User: The target is the glycolipid-binding domain-containing protein from Mesorhizobium.

Target sequence: MSLLAIWRRTDAPGHDVVQLKQTDLGWHLNGAAVYLSDAGPARLDYAVQLAEDWTTKSGSVRGFIGSQSVDLTIIRNETGWTVNGQRQPAVQSMVDLDYSFTPATNLQQIRRMNLKVGDKADFPVAWLVAGVSSLVVLPQTYHRVSETEYIYEAPTVPYRATLLIPEAGFAQDYPDGWVFETGNAGRAL

Starting minibinder: MKRSEVRKIYNENKEEAESIVELHKTALEQSKEDLTPMQKMRVFRDLIQIAYEDGELEPLMKNLQ

A model of the two together, with the target as the first chain:
């Protein structure tokens, strides 16, 4: 069983592809982002291993941004988070990982928060900004306003947008960032 | 807004700012462009990258919970 998505970036040349697969012990996201950054062309192969309850077990990001190599292993366990063996106490109470360079990781967050239409949640995450080797807290809120629409806010930025996310799957519209081009974003294969 | 412009604003204002949020507000106020919401988010991420490169990220993110 798997979900698939391909996005085009709308703020720079680029594309993203991802697959979500069910595993014996949870779920696995595996994808790649290719795009033009201010530092030059970037390629980031990324993964997230998720528990059955959609909490994060581990993540990885490998590739490059311009001339900068990227090789990160992210672990979450009962003592907290590490990146390449370095402890990340600022995000110790977070259970969700977010990658700044892809819309793919919203899926695991939407699945875990499990909002009904009309509901709103504060949903802070452990955020990996492309080019950074540490995790920081990103405060977020989601308000599910219809079967497919979520008002997303990152109030510390501030950022606000309505995301189109059918069937608690991959985002189909992420305004001014990504647009879905093909795949089976919201259904199990 | 180019990364080099963001770096300049960071360097000029980091001593007075208590957080990355204050630096971001300053950067948006000094921008000569009308930025979309996603472009404002890109400036925020650029400030985080710069603070990380300079070894200053942790204290600038401390009060964001």
């Amino acid at each position: 069983m798997s979900l698939l998505a391909i996005w085009r970036r709308t703020d720079a040349p680029g594309h993203d592809v991802v697959q979500l697969k069910q595993t014996d012990l949870g779920w696995h996201l595996n994808g790649a982002a290719v795009y033009l950054s201010d530092a030059g062309p970037a390629r980031l192969d990324y993964a997230v291993q998720l528990a059955e309850d959609w909490t994060t077990k581990s993540g990885s990001v490998r590739g490059f941004i311009g001339s900068q190599s990227v090789d990160l292993t992210i672990i979450r366990n009962e003592t907290g988070w590490t990146v390449n063996g370095q402890r990340q106490p600022a995000v110790q109470s977070m259970v969700d990982l977010d990658y700044s360079f892809t819309p793919a990781t919203n899926l695991q967050q939407i699945r875990r928060m499990n909002l009904k239409v009309g509901d709103k949640a504060d949903f802070p995450v452990a955020w990996l900004v492309a080019g950074v080797s540490s995790l920081v807290v990103l405060p977020q809120t989601y308000h599910r306003v219809s079967e497919t629409e979520y008002i997303y806010e990152a109030p510390t930025v501030p950022y606000r947008a309505t995301l189109l996310i059918p069937e608690a799957g991959f985002a189909q519209d992420y305004p001014d960032g990504w647009v879905f081009e093909t795949g089976n974003a919201g259904r199990a294969l | 807004m180019k990364r080099s412009e963001v770096r300049k604003i960071y360097n000029e204002n980091k001593e007075e700012a208590e957080s990355i949020v204050e630096l971001h507000k300053t950067a948006l106020e000094q921008s000569k462009e009308d930025l979309t919401p996603m472009q404002k988010m890109r400036v925020f991420r650029d400030l985080i990258q710069i603070a990380y490169e300079d070894g200053e990220l942790e204290p600038l993110m401390k009060n964001l919970q």

Advisor: All structures and effects on binding here are computed, so they are presumably fair estimates, but none is a measurement.

User: What happens with proline in place of the binder's Met38?

Advisor: Predicted affinity is far lower. Met38, in helix 3, rests against the target's Tyr159, Tyr174, Asp176 and Gly177, and with proline no reliable complex emerges. Proline probably cannot reach across that patch, and it may strain the helix.

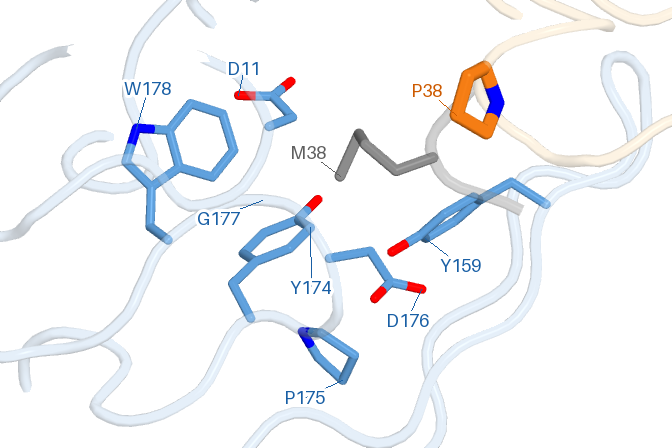
Proline in place of Met38, overlaid on the baseline pose near Tyr159 and Tyr174, with the old side chain gray, the new one orange and target residues blue. Dashes in these pictures mark polar contacts in a single prediction; only those that persist from model to model count as bonds in the text.

User: And tyrosine in place of Leu57?

Advisor: It ranks much lower. Tyrosine keeps this helix 4 position's contact with the target's Val136, adds Val132 and hydrogen-bonds to Ser134. However, binder Ile48 loses target Trp127, and binder Tyr52 stops packing against target Ser133. The bulky ring may displace neighboring contacts.

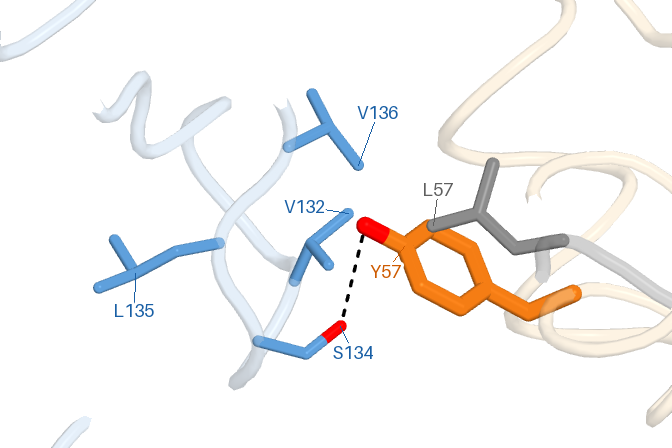
Tyrosine in place of Leu57, with target Val132, Ser134 and Val136.

User: What about lysine in place of Arg42, glycine in place of Phe44 and arginine in place of Gln49?

Advisor: Together they are predicted to weaken binding greatly, leaving the pose uncertain. In the baseline, Arg42 forms a salt bridge with target Asp38, Phe44 covers target Trp127 and Val157, and Gln49 hydrogen-bonds to the backbone of target Ala130. Glycine removes a hydrophobic side chain and tends to loosen helices, but its share of the loss is unknown.

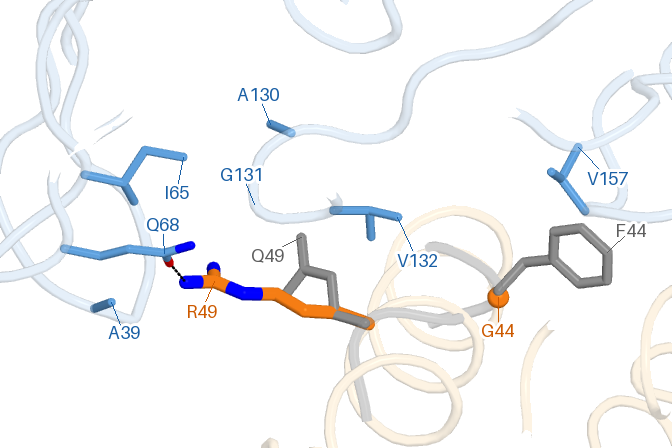
Arginine in place of Gln49 and glycine in place of Phe44, with target Ala130, Val132 and Val157.

User: How does glutamate in place of Ile48 fare?

Advisor: It comes out far behind in the prediction, with no dependable pose. Ile48, in helix 3, lies against the target's Trp127 and Val129. Burying a charge on that nonpolar surface is probably costly.

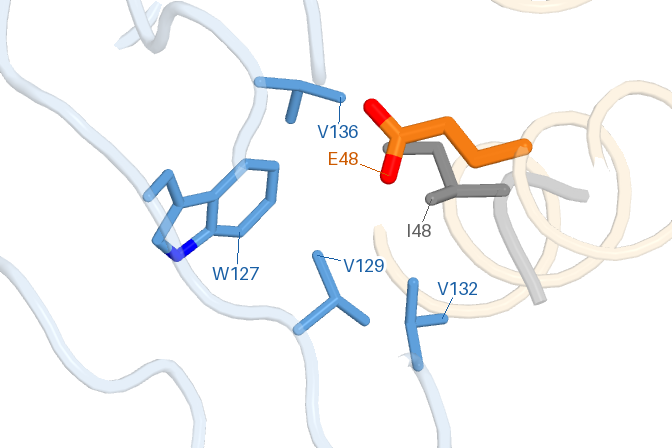
Glutamate in place of Ile48, with target Trp127 and Val129.

User: And valine in place of Tyr52?

Advisor: Predicted affinity is lower. Tyrosine touches the target's Val132 and Ser133 and hydrogen-bonds to the serine, whereas valine reaches only Val132. Binder Met38 also loses target Tyr174. Valine seems too short for this loop and has no polar group to offer.

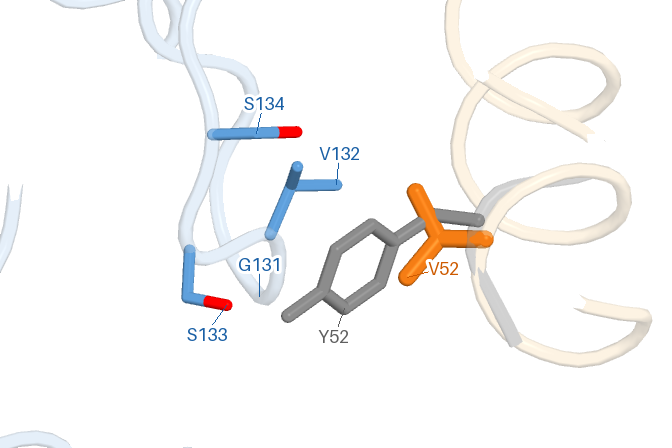
Valine in place of Tyr52, with target Val132 and Ser133.

User: What does valine in place of Phe44 do?

Advisor: It is predicted to impair binding severely, and the model finds no convincing placement. Valine is still hydrophobic, but probably too short to replace the ring against the target's Trp127 and Val157.

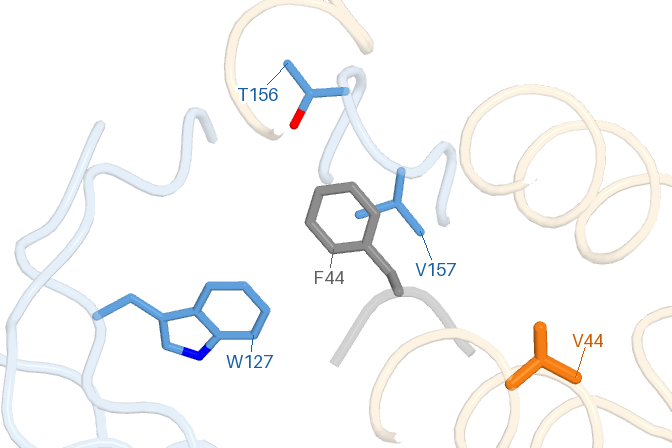
Valine in place of Phe44, overlaid on the baseline pose by target Trp127 and Val157.

User: What about methionine in place of Arg45?

Advisor: This is predicted to strengthen binding, and it becomes the baseline. Arginine lay against the target's Trp127 and Val129, with its positive charge near target Arg9. Methionine keeps that packing without the charge, which plausibly relieves repulsion. The gain comes despite losing arginine's contact and hydrogen bond with target Ser100, along with the bond from binder Arg42 to the backbone of target Asp11.

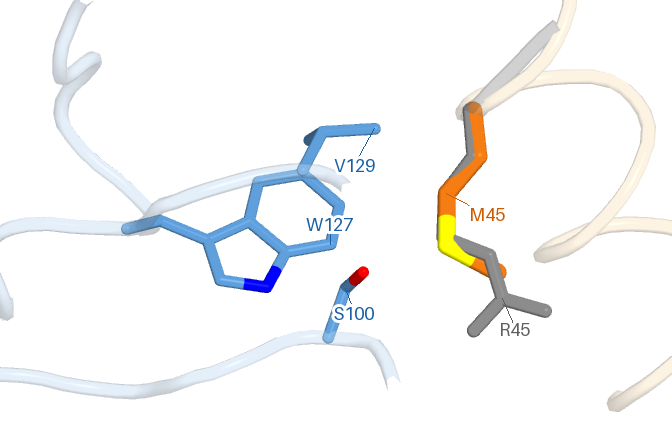
Methionine in place of Arg45, with target Ser100, Trp127 and Val129.

User: How about glutamine in place of Arg3, valine in place of Thr36 and valine in place of Leu57?

Advisor: The trial ranks far lower and yields no trustworthy pose. Arg3 and Thr36 only graze the target's Asp38 and Asp176, respectively, while Leu57 sits against its Val136. Shortening the leucine is a plausible cause, though the replacements cannot be separated.

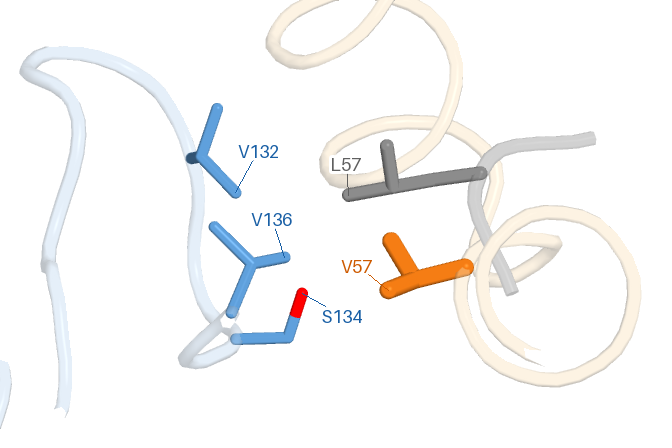
Valine in place of Leu57, overlaid on the baseline pose by target Val132 and Val136.

User: And asparagine in place of His24, tryptophan in place of Met38 and leucine in place of Met41?

Advisor: Predicted affinity is much lower, and the complex is poorly defined. His24, in helix 2, hydrogen-bonds to the backbone of target Val157, while Met38 and Met41 both meet target Tyr159. Any of these contacts could have been disturbed.

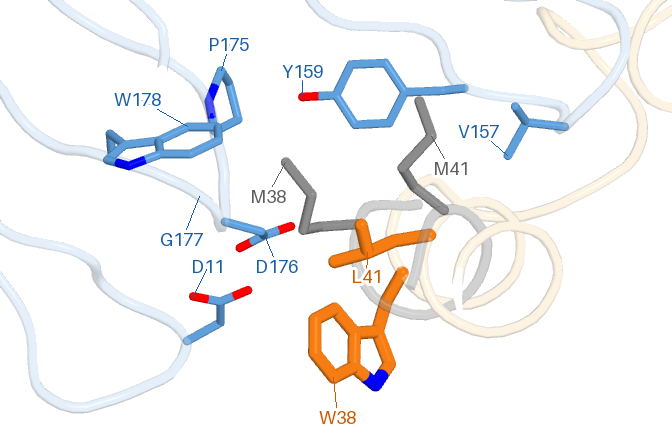
Tryptophan in place of Met38 and leucine in place of Met41, overlaid on the baseline pose by target Val157, Tyr159 and Trp178.

User: What about lysine in place of Glu18, tryptophan in place of Met38 and methionine in place of Phe44?

Advisor: This combination comes out ahead in the prediction, and all three replacements join the baseline. Trp38 keeps methionine's partners, reaches the target's Trp178 and Asp11, and hydrogen-bonds to that aspartate. Met44 holds target Trp127 but loses Val157, and binder position 18 has no steady contact either way. The broad indole ring is a likely contributor, although it is never tested alone.

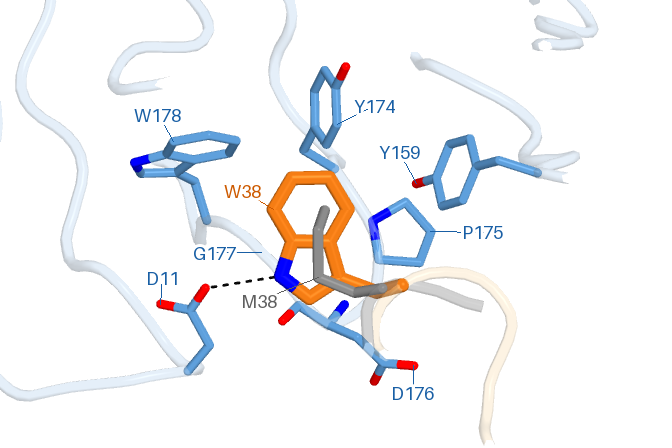
Tryptophan in place of Met38, with target Asp11, Tyr159, Tyr174 and Trp178.

User: And aspartate in place of Pro37, phenylalanine in place of Met44 and glutamate in place of Met61?

Advisor: They are predicted to impair binding greatly, with no settled pose. Pro37 touches the target's Tyr159, Met44 its Trp127 and Met61 its Val136. Earlier baselines accommodated Phe44, so the new charges at largely nonpolar contacts are the likelier culprits.

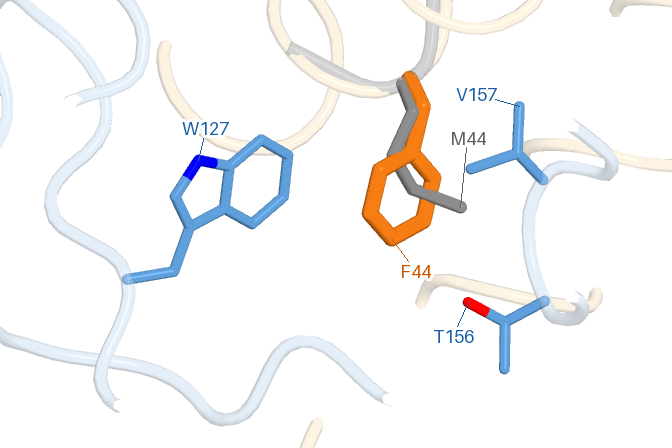
Phenylalanine in place of Met44, overlaid on the baseline pose by target Trp127 and Val157.

User: What does alanine in place of Met61 do?

Advisor: Predicted affinity is about the same, so Met61 stays. Alanine still touches the target's Val136, binder Leu64 joins it there, and binder Met44 gains target Val157. A long side chain seems unnecessary here, perhaps because other contacts compensate.

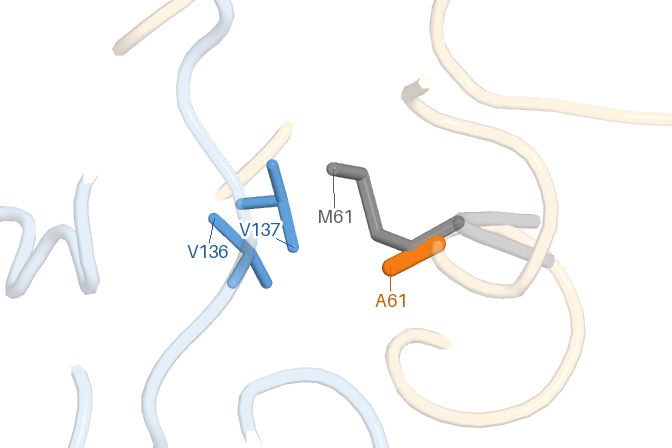
Alanine in place of Met61, with target Val136 and Val137.

User: How about glutamate in place of Pro37, tryptophan in place of Tyr52 and phenylalanine in place of Met61?

Advisor: The trial ranks lower. Each new side chain keeps its predecessor's partners, including the hydrogen bond from position 52 to target Ser133. Glu37 even adds one to the backbone of target Arg160, so the contacts do not explain the drop.

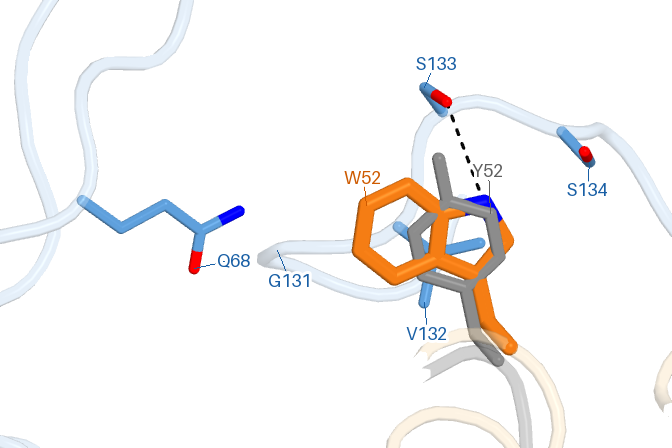
Tryptophan in place of Tyr52, with target Val132 and Ser133.

User: And glutamine in place of Arg3, tryptophan in place of Arg42 and phenylalanine in place of Tyr52?

Advisor: These are predicted to weaken binding. Gln3 still meets target Asp38, but Trp42 gives up the salt bridge that Arg42 now makes with target Asp11, and Phe52 lacks the hydroxyl that bonded to target Ser133. Binder Met44 also loses target Trp127, and binder Gln49 its bond to target Ala130. The missing polar links may matter, but no single replacement can be blamed.

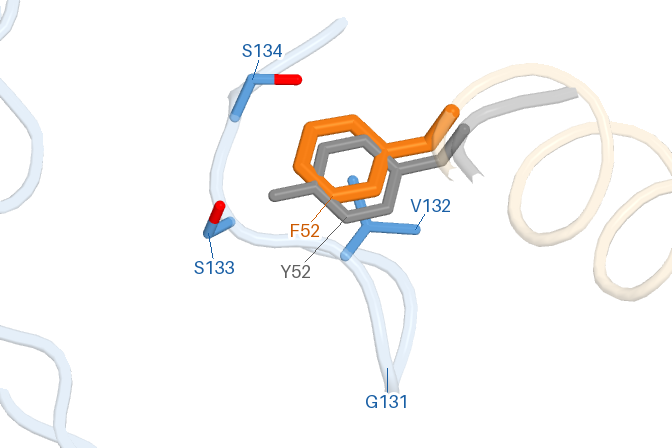
Phenylalanine in place of Tyr52, with target Val132 and Ser133.

User: What about tyrosine in place of His24, proline in place of Arg42 and leucine in place of Ile48?

Advisor: The design falls far behind in the prediction and has no reliable pose. The replacements alter contacts with the target's Val157, Asp11 and Trp127 at once. Proline within helix 3 is a natural suspect, since it could bend the main binding helix.

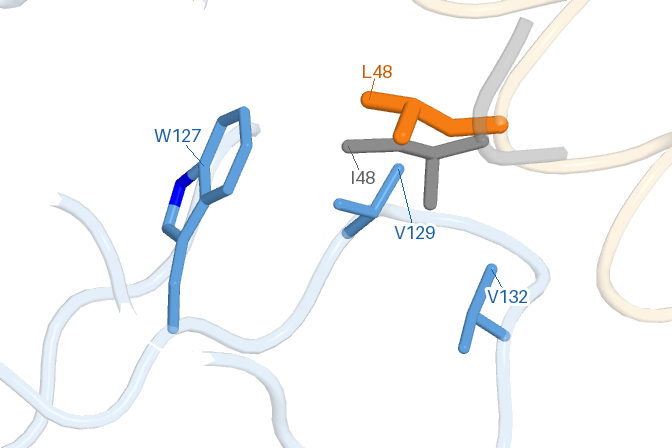
Leucine in place of Ile48, with target Trp127 and Val129.

User: And leucine in place of Met41 alone?

Advisor: Predicted affinity is far lower. Leucine touches the same target residues, Trp127, Val157 and Tyr159, yet binder Met44 loses target Trp127 and binder Arg3 loses target Asp38. Its branched shape may fit less well than flexible methionine. This could also account for the earlier loss when Leu41 accompanied Trp38.

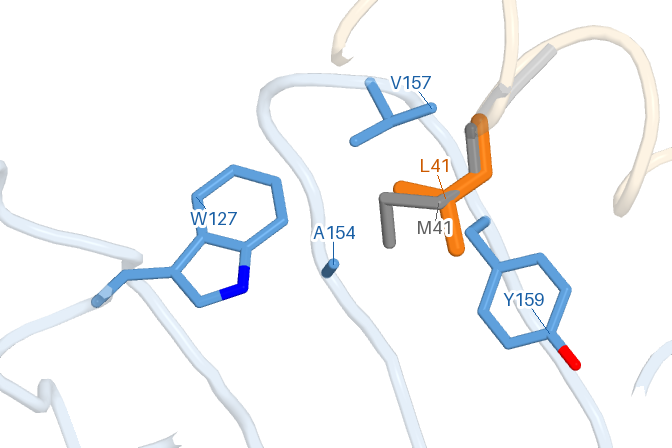
Leucine in place of Met41, with target Trp127, Val157 and Tyr159.

User: Which design is best overall, and what does this target want?

Advisor: The design carrying Lys18, Trp38, Met44 and Met45 ranks higher than the start, with a confidently modelled interface.

Its sequence: MKRSEVRKIYNENKEEAKSIVELHKTALEQSKEDLTPWQKMRVMMDLIQIAYEDGELEPLMKNLQ

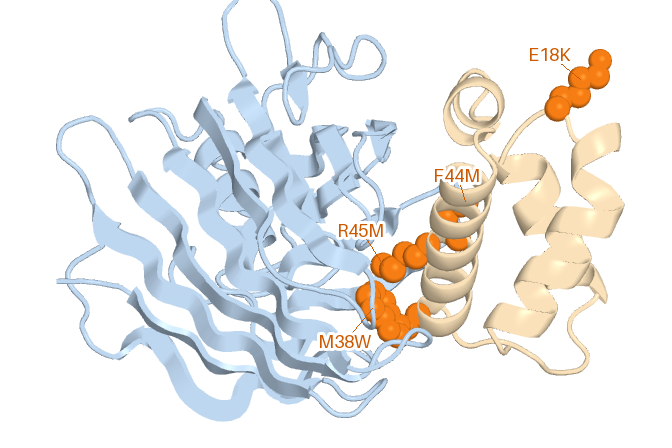
The final complex, with the target pale blue, the binder pale orange and side chains that differ from the start as orange spheres.

The predictions favor a hydrophobic face on binder helix 3 over the target's Trp127, Val129, Val157 and Tyr159. That means methionine at 41, a long nonpolar side chain at 44, uncharged methionine at 45 and isoleucine at 48. At one end, binder Trp38 spreads across the target's aromatic patch and bonds to its Asp11. At the other, binder Tyr52 bonds to target Ser133, and binder Leu57 meets target Val136. The binder's His24, Arg42 and Gln49 supply polar links, though none is tested alone, and position 61 tolerates alanine.

The predictions argue against proline at 38, leucine at 41, valine at 44 or 52, positive charge at 45, negative charge at 48 and a bulky ring at 57. Extra contacts alone do not ensure higher predicted affinity, especially when neighboring residues lose theirs.